# Substitution by substitution: an antibody against a UPF0235 protein

The antibody Fv studied here covers a group of β-strands, with nearby loops and part of a helix, on the UPF0235 protein ENJ57_07570 from Alphaproteobacteria. This surface mixes valine, leucine and alanine side chains with charged ones. Every structure shown is a model, and every gain, loss or lack of change is computed rather than measured.

Target sequence: MPAPAPVFSVLSDGLRLSIRLTPKSSRDAIDGVVALADGQKVLRARVRAVPEKGKANTALIRLLAKTLKLPRSQVTLASGATSRIKTVKLEGDPARLRPGVETMLSRLAQETGS

Starting design: VH: QVQLVQSGAEVKKPGSSVKVSCKASGGSIIDSVISWVRQAPGQGLEWMGWIAPILDKTNYAQKFQGRVIITADESSNTAYMELNSLKSEDTAVYYCAKGRSIRNRGWLILSPGDFAIWGQGTMVTVSS VL: DIVLTQTPLSLPVSLGDQASISCRSSQSLDNRDTGTNLHWYLQKPGQSPKLLIYKVSNRFSGVPDRFSGSGSGTDFTLKISRVEAEDLGVYFCSQLHGSNPITFGAGTKLELK

Co-folded model of the target and the binder:
């Protein structure tokens, strides 16, 4: 059974992702989605980087850019610099960005994550 | 399977505060929605609020807004409920309870309202 | 707040009887996006409540098939096809609908005649 509800919102000039970031982890990965039944959804991400001095935020941006095959300059932290819950903007044409995000979500739906 | 173990009974005076702990084992509290529900002697169940730590989100019943603080500590795998400005009417058994978690491959769906796992309860007595 | 009205408040039975407990909501609990979040619990004396039925009709793990739930809109029913001694206690319905606070019915005590 697929997980149909999207974790992104569409902007006129990109997409917005909500992310729960765990720093100081054993690996850099996007490893799941967490949803409340009432509609709020976030991606789960982990990075090796420590939380201090924005290092974890920088690692998250790098991880997303690599995963989605986007230039790092098109991946920016929109909110949550000091929060575990972050909003990241992907800049560009939403129609060109969506396939990469949906492919990532499809892979997560096929994995036995926890 | 997740289990919830609560701190012991407390006797408090009016005007004071109480902080009840709820330690999870067999699973991580970060991946849970934890509610606090109380039951006055001989009475029904009253929901106080919940926390979803992974989403950094809390939700309080209006009746308790301003008096209750629900928190979670990932490192100790423990949720807490603090109730301030206690009155004799706050005498009750306080339960922590976990909503269902549904895992479907890389997805975790948290259901805040169907309490699958309950702690053993903590009696809080407020008497002058 | 959504009020849940349970009837009866006390239900005396003999073992082996069929029992039926009603929960009526002050407003419709229908929700296309989430399904209907109407749940049933059993609380035995001195114990924590235990989940029996979630989302109207789904039996929770380990709950015997003599328990069934039904209903829609504002009217919901829990049935026990043959009451056993372990079924005695107080039954509560609960709801979570939209952004409303979670509320419980006042309870129905299932007890021996």
């Amino acid at each position: 059974m697929p997980a149909p509800a999207p974790v992104f919102s569409v902007l006129s000039d990109g997409l917005r992702l909500s992310i729960r970031l765990t720093p100081k982890s054993s690996r850099d990965a996007i490893d799941g989605v967490v949803a409340l039944a009432d509609g709020q959804k976030v991606l789960r991400a982990r990075v090796r980087a420590v939380p201090e001095k924005g290092k974890a935020n920088t690692a998250l941006i790098r991880l997303l850019a690599k995963t989605l095959k986007l230039p790092r300059s098109q991946v920016t932290l929109a909110s949550g610099a000091t929060s575990r819950i972050k909003t990241v903007k992907l800049e560009g044409d939403p129609a060109r960005l969506r396939p990469g995000v949906e492919t990532m979500l499809s892979r997560l739906a096929q994995e036995t994550g926890s | 399977q997740v289990q919830l173990v609560q701190s012991g009974a407390e006797v408090k005076k009016p005007g004071s505060s109480v902080k009840v702990s709820c330690k999870a084992s067999g699973g991580s509290i970060i991946d849970s929605v934890i509610s606090w529900v109380r039951q006055a002697p001989g009475q029904g169940l009253e929901w106080m609020g919940w926390i979803a730590p992974i989403l950094d989100k809390t939700n309080y019943a209006q009746k308790f807004q301003g008096r209750v603080i629900i928190t979670a500590d990932e490192s100790s795998n423990t949720a807490y409920m603090e109730l301030n400005s206690l009155k004799s009417e706050d005498t009750a058994v306080y339960y922590c309870a976990k909503g269902r978690s549904i895992r479907n491959r890389g997805w975790l769906i948290l259901s805040p309202g169907d309490f699958a796992i309950w702690g053993q309860g903590t009696m809080v007595t407020v008497s002058s | 707040d959504i009020v849940l009205t349970q009837t009866p408040l006390s239900l005396p039975v003999s073992l082996g009887d069929q029992a039926s407990i009603s929960c009526r909501s002050s407003q419709s609990l229908d929700n296309r996006d989430t399904g209907t979040n109407l749940h049933w619990y059993l609380q035995k004396p001195g114990q924590s409540p235990k989940l029996l039925i979630y989302k109207v009709s789904n039996r929770f793990s380990g709950v015997p098939d003599r328990f069934s739930g039904s209903g829609s809109g504002t009217d919901f029913t829990l049935k026990i096809s043959r009451v056993e001694a372990e079924d005695l206690g107080v039954y509560f319905c609960s709801q979570l609908h939209g952004s409303n606070p979670i509320t419980f019915g006042a309870g129905t005590k299932l007890e021996l005649k």

Residues are numbered sequentially along each chain, not by an antibody convention. At the start, heavy CDR-H3 forms backbone hydrogen bonds along target Val33 to Ala37, heavy CDR-H2 lies over target Val34, Leu36 and Val42, and heavy Asp31 and Glu74 form salt bridges with target Arg44 and Arg20, respectively. Each candidate is made from, and compared with, the working design, meaning the best design so far.

## 1. Heavy Gly106→Pro, Trp107→Arg, Ile109→Phe and Leu110→Lys

With heavy Gly106→Pro, Trp107→Arg, Ile109→Phe and Leu110→Lys, predicted affinity falls sharply, and the candidate is discarded.

In the working design, heavy Gly106 makes backbone hydrogen bonds with target Val33, Leu108 and Glu111. Heavy Trp107 rests against target Val33, Lys41 and Ala109, and heavy Ile109 grazes target Ala35. Heavy Leu110 covers target Val34 and bonds to the backbone of Ala35 and Ala37.

The candidate cannot be placed reliably on the target, so any explanation is an inference. Proline lacks a backbone NH and restricts the loop's shape, arginine may repel target Lys41, and lysine brings a charge to a nonpolar contact. No single substitution can be blamed.

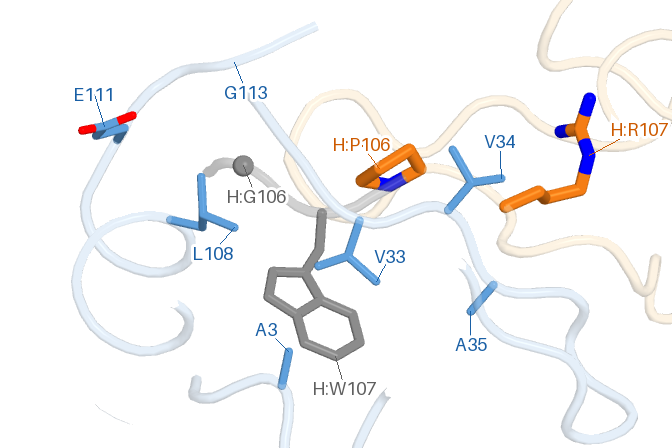
Heavy Gly106→Pro and Trp107→Arg are laid onto the earlier design's pose, with old side chains in gray, new ones in orange and target residues, including Val33, Leu108 and Glu111, in blue. Here and below, any dashes link polar atoms that lie close in one sampled model; the discussion ignores those that don't recur across predictions.

## 2. Heavy Leu55→Phe and Leu108→Phe

The candidate carrying heavy Leu55→Phe and Leu108→Phe is inferior by the score and is not kept.

In CDR-H2, heavy Leu55 touches target Val34, Leu36 and Val42, and the larger ring extends this to Ala35, Gln40 and Lys41. In CDR-H3, heavy Phe108 keeps the backbone hydrogen bonds with target Val33 and Ala35, but trades packing against Val34 for Gly113. Leaving the valine may cost more than the other ring adds, although this pair does not separate the effects.

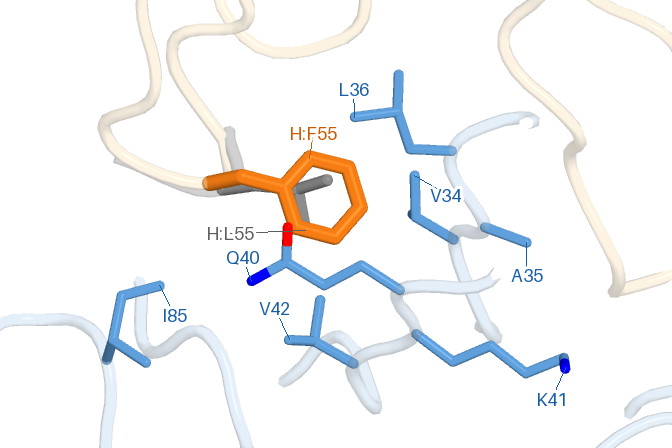
Heavy Leu55→Phe is shown with target Val34, Ala35, Leu36, Gln40, Lys41 and Val42.

## 3. Heavy Leu55→Phe and Arg103→Asn

Pairing heavy Leu55→Phe with Arg103→Asn leaves predicted affinity about level, so the working design stays.

The ring makes the same broad contact as in candidate 2. In CDR-H3, heavy Asn103 removes a positive charge close to target Arg44 but finds no lasting partner. Elsewhere, heavy Pro53 and Asp56 gain polar contacts with target Arg20, while heavy Gly106 exchanges its bonds to target Leu108 and Glu111 for a bond to Thr112. Gains and losses may cancel.

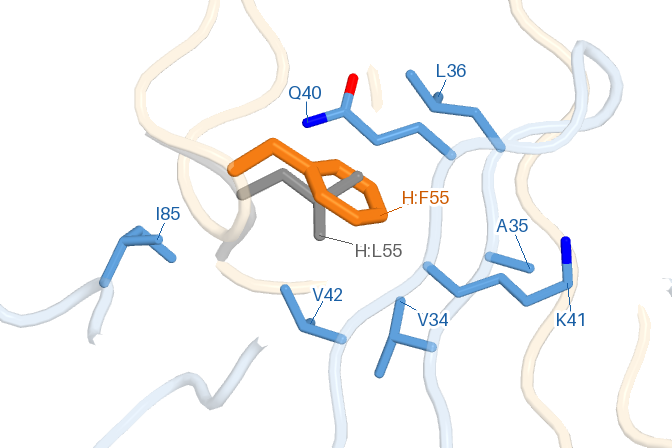
Heavy Leu55→Phe appears among target Val34, Leu36, Gln40, Val42 and Ile85.

## 4. Heavy Leu108→Ile

Heavy Leu108→Ile is predicted to be damaging, and leucine is retained.

Both isomers bond to the backbone of target Val33 and Ala35 and lie against Val34, so the direct contacts do not explain the result. Nearby, heavy Arg105 loses target Ala109 and heavy Gly106 loses its bond to target Glu111, while heavy Leu110 gains target Leu36. Isoleucine branches closer to the backbone, which may shift the loop.

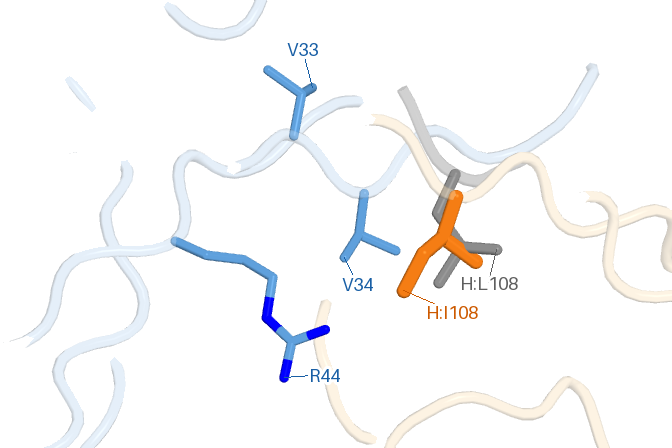
Heavy Leu108→Ile is drawn beside target Val33, Val34 and Arg44.

## 5. Heavy Arg105→Glu

Reversing a CDR-H3 charge with heavy Arg105→Glu makes predicted affinity fall, and the substitution is dropped.

The arginine lies along target Ala109, Gln110 and Glu111, with hydrogen bonds to the backbone of Ala109 and Gly113. Glutamate keeps only the packing against Ala109, and heavy Gly106 loses its bonds to target Leu108 and Glu111. Backbone carbonyls at the end of a helix generally favor positive groups, which may make an acid a poor fit here.

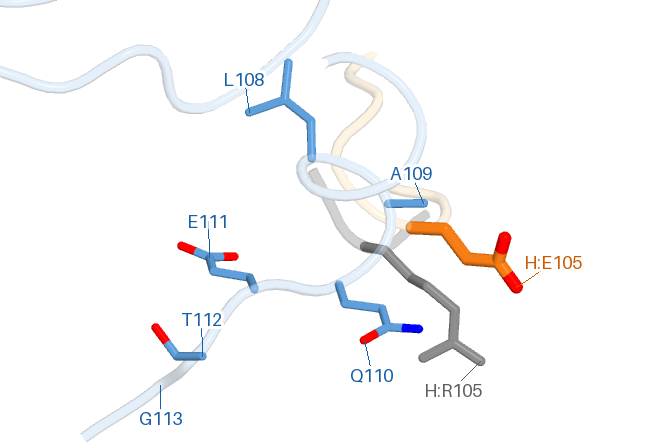
Heavy Arg105→Glu is shown with the target segment from Leu108 to Gly113.

## 6. Heavy Trp107→Glu

Heavy Trp107→Glu is predicted to be advantageous and enters the working design.

The tryptophan leans on target Val33, Lys41 and Ala109. Glutamate still touches Val33 and now forms a salt bridge with Lys41. Heavy Ile109 also gains contact with target Ala37, though some contacts lapse, including that of heavy Ile30 with target Arg20. Complementing the lysine's charge appears to be worth more than covering it with a large ring.

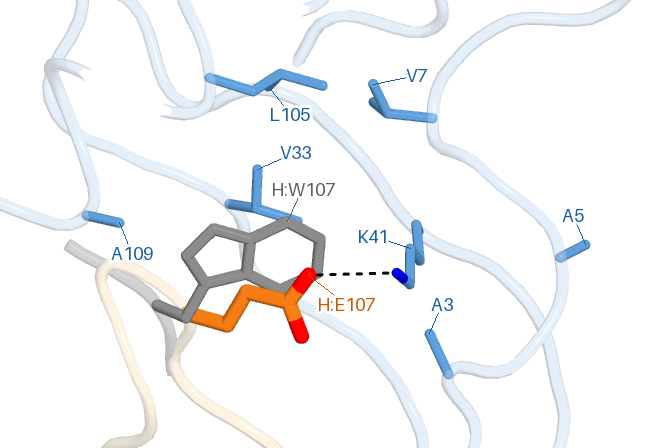
Heavy Trp107→Glu is seen with target residues including Val33, Lys41 and Ala109.

## 7. Heavy Ile30→Pro and Leu110→Tyr

Heavy Ile30→Pro with Leu110→Tyr is far inferior by the score, and neither is carried forward.

Heavy Ile30, in CDR-H1, only skims target Arg20 and Arg44, whereas heavy Leu110 covers target Val34 and pairs with the backbone of Ala35 and Ala37. No dependable model of the new complex emerges. Tyrosine may be too bulky for that pairing, or proline may distort CDR-H1. Candidate 1 also replaces heavy Leu110, which suggests, without proving, that the leucine matters.

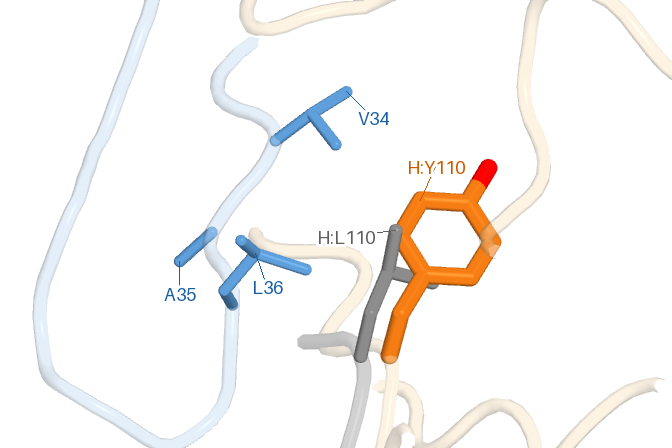
Heavy Leu110→Tyr is drawn with target Val34, Ala35 and Leu36.

## 8. Heavy Asp56→Glu and Ser111→Tyr

When heavy Asp56→Glu and Ser111→Tyr are made together, predicted affinity rises, and both join the working design.

In CDR-H2, heavy Asp56 is only marginally in contact with target Ser83, Arg84 and Ile85. Glutamate, longer by a methylene group, hydrogen-bonds to Ser83 and settles against Ile85. In CDR-H3, heavy Tyr111 rests on target Ala37, which the serine hardly reaches. Both substitutions seem to close gaps, but their shares of the gain are unknown.

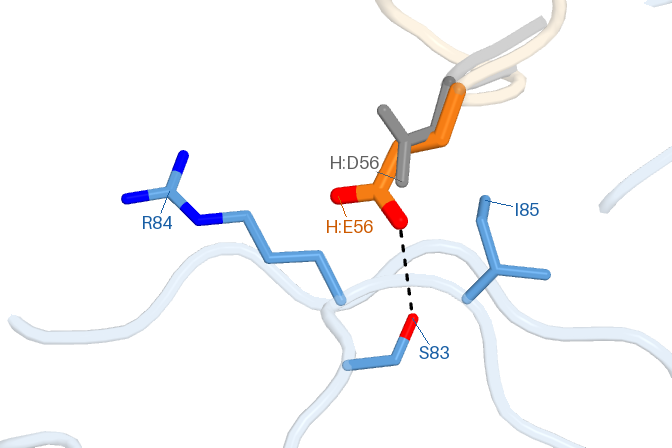
Heavy Asp56→Glu is shown near target Ser83, Arg84 and Ile85.

## 9. Heavy Arg105→Lys

Heavy Arg105→Lys is predicted to be tolerated, with no clear gain, and the working design keeps arginine.

By now the arginine only brushes target Ala109, and lysine sits more closely against it. Taken with candidate 5, this suggests that either positive side chain suits the site better than an acid, though the acid was tried in an earlier design.

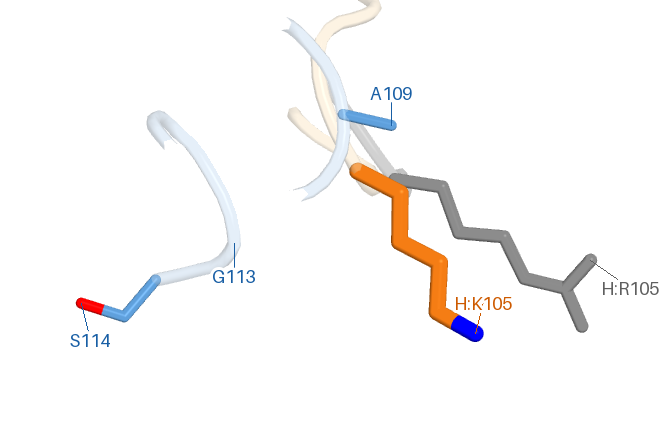
Heavy Arg105→Lys appears beside target Ala109, Gly113 and Ser114.

## 10. Heavy Glu56→Leu and Glu107→Leu

With heavy Glu56→Leu and Glu107→Leu, predicted affinity falls, so both glutamates stay.

The leucines preserve packing against target Ile85 and Val33, respectively, but cannot supply the hydrogen bond to Ser83 or the salt bridge to Lys41. Added contacts from heavy Arg105 and Gly106 do not compensate. The polar ends of the glutamates probably matter, at one position or both.

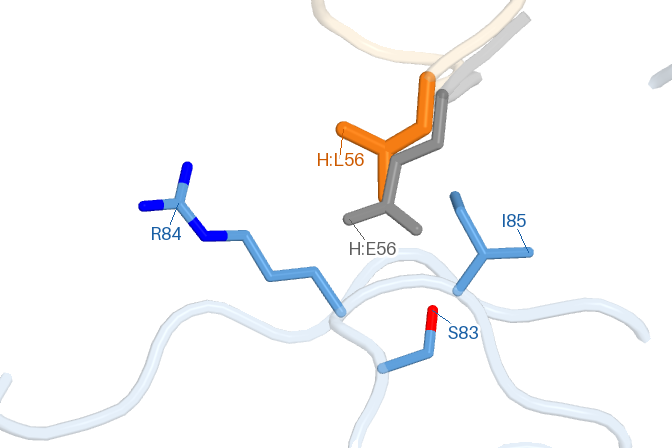
Heavy Glu56→Leu is drawn with target Ser83, Arg84 and Ile85.

## 11. Light Asp33→Asn

Light Asp33→Asn is about equal by the score and is not adopted.

This CDR-L1 aspartate has no persistent contact with the target, and asparagine just reaches target Pro2. Heavy Lys57 gains a hydrogen bond to target Gln40, without evident benefit. A charge at this edge of the interface seems to count for little.

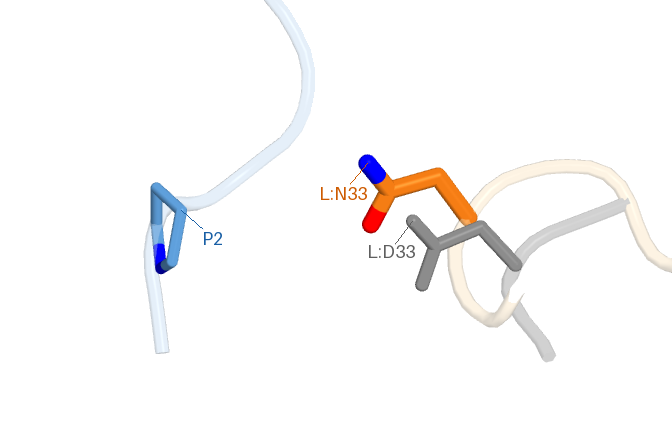
Light Asp33→Asn is shown with target Pro2.

## 12. Heavy Leu55→Ser

The substitution heavy Leu55→Ser is predicted to be damaging and is set aside.

Leucine here nestles against target Leu36, Gln40 and Val42, while serine makes only glancing contact with Leu36, Gln40 and Ile85. Some neighbors gain contacts, but heavy Glu56 loses its bond to target Ser83 and heavy Gly106 its bond to target Val33. This patch appears to need a sizable hydrophobic side chain, which may also steady the surrounding loops.

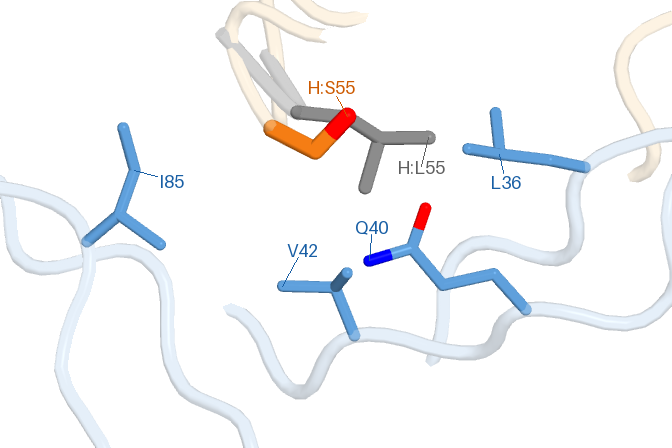
Heavy Leu55→Ser is seen among target Leu36, Gln40, Val42 and Ile85.

## 13. Heavy Ile30→Leu

After heavy Ile30→Leu, predicted affinity is essentially unchanged, and isoleucine remains.

Either side chain lies at the limit of contact with target Arg20 and Arg44. Exchanging these isomers is costly at heavy position 108, but this looser site seems indifferent to the branching.

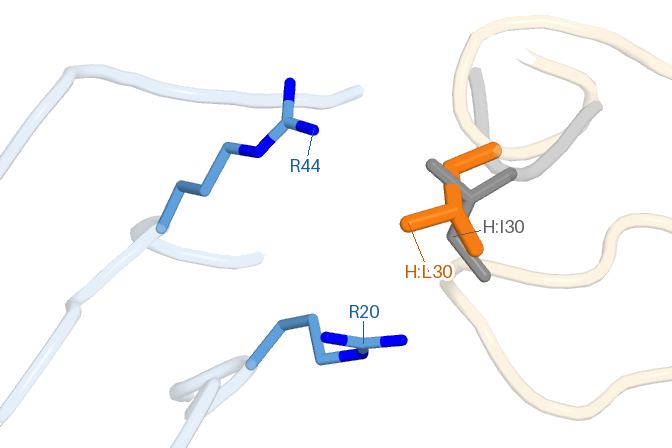
Heavy Ile30→Leu is drawn beside target Arg20 and Arg44.

## 14. Heavy Ile54→Phe, Leu55→Phe and Arg105→Lys, with light Thr34→Gly

The combination of heavy Ile54→Phe, Leu55→Phe and Arg105→Lys with light Thr34→Gly is superior by the score and becomes the working design.

In CDR-H2, heavy Phe54 retains the backbone hydrogen bond to target Arg20 and the packing against Arg20, Val34 and Arg44, and adds Val42. Heavy Phe55 adds target Val34 and Ala35 to Leu36, Gln40 and Val42. Heavy Lys105, like the arginine, merely grazes target Ala109, and light Gly34, in CDR-L1, gives up threonine's contact with target Asp38.

Fuller coverage of the hydrophobic patch by adjacent rings is a plausible cause. However, no substitution is isolated here, and the earlier candidates containing heavy Phe55 or Lys105 show no gain.

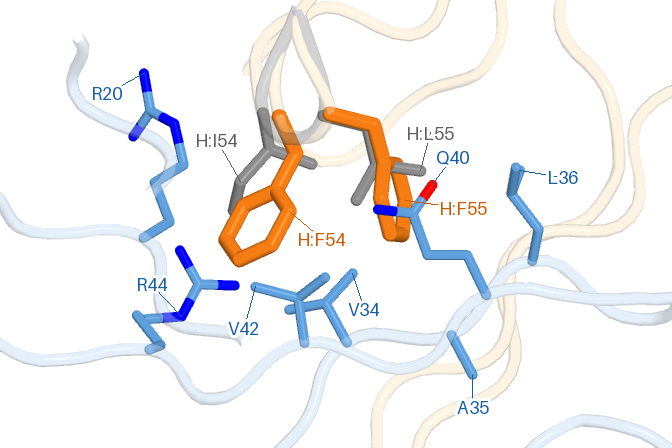
Heavy Ile54→Phe and Leu55→Phe are shown with target Arg20, Val34, Leu36, Gln40, Val42 and Arg44.

## 15. Heavy Ile30→Tyr and Lys57→Tyr

Introducing heavy Ile30→Tyr and Lys57→Tyr makes predicted affinity fall, and the working design stands.

Heavy Ile30 is back against target Arg20 in the working design, and tyrosine makes the same contact. In CDR-H2, heavy Lys57 lightly touches target Gln40, whereas tyrosine has no stable partner. These small differences do not clearly account for the loss.

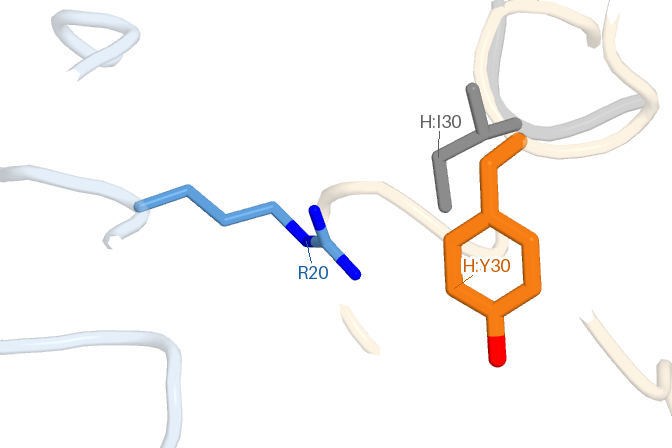
Heavy Ile30→Tyr appears next to target Arg20.

## The final design and what the target wants

Candidate 14 is the best overall, far superior to the start by the score, and its interface is modelled with confidence. It carries heavy Ile54→Phe, Leu55→Phe, Asp56→Glu, Arg105→Lys, Trp107→Glu and Ser111→Tyr, plus light Thr34→Gly.

Final design: VH: QVQLVQSGAEVKKPGSSVKVSCKASGGSIIDSVISWVRQAPGQGLEWMGWIAPFFEKTNYAQKFQGRVIITADESSNTAYMELNSLKSEDTAVYYCAKGRSIRNKGELILYPGDFAIWGQGTMVTVSS VL: DIVLTQTPLSLPVSLGDQASISCRSSQSLDNRDGGTNLHWYLQKPGQSPKLLIYKVSNRFSGVPDRFSGSGSGTDFTLKISRVEAEDLGVYFCSQLHGSNPITFGAGTKLELK

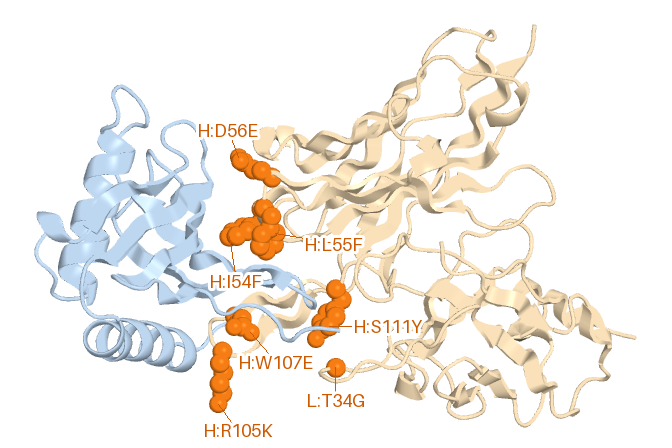
The whole final complex is shown with the target in pale blue, the binder in pale orange and the side chains that differ from the start as orange spheres.

The predictions favor an interface carried by the heavy chain, with Gly106, Leu108 and Leu110 bonded to the backbone of target Val33, Ala35 and Ala37. They favor large hydrophobic side chains at heavy positions 54 and 55, over target Val34, Leu36 and Val42. Around this core, acids meet the target's basic residues: heavy Asp31 pairs with target Arg44, heavy Glu74 with target Arg20 and Arg84, and heavy Glu107, the only gain traced to a single substitution, with target Lys41. Heavy Glu56 and Tyr111, reaching target Ser83 and Ala37, are favored as a pair.

The predictions argue against serine at heavy position 55, glutamate at 105, isoleucine at 108, and trading both glutamates at 56 and 107 for leucine. Tyrosines at heavy positions 30 and 57 together are also disfavored. The largest predicted losses come from combinations that put proline into a binding loop and replace heavy Leu110, so the residues that pair with the target's backbone are best left intact.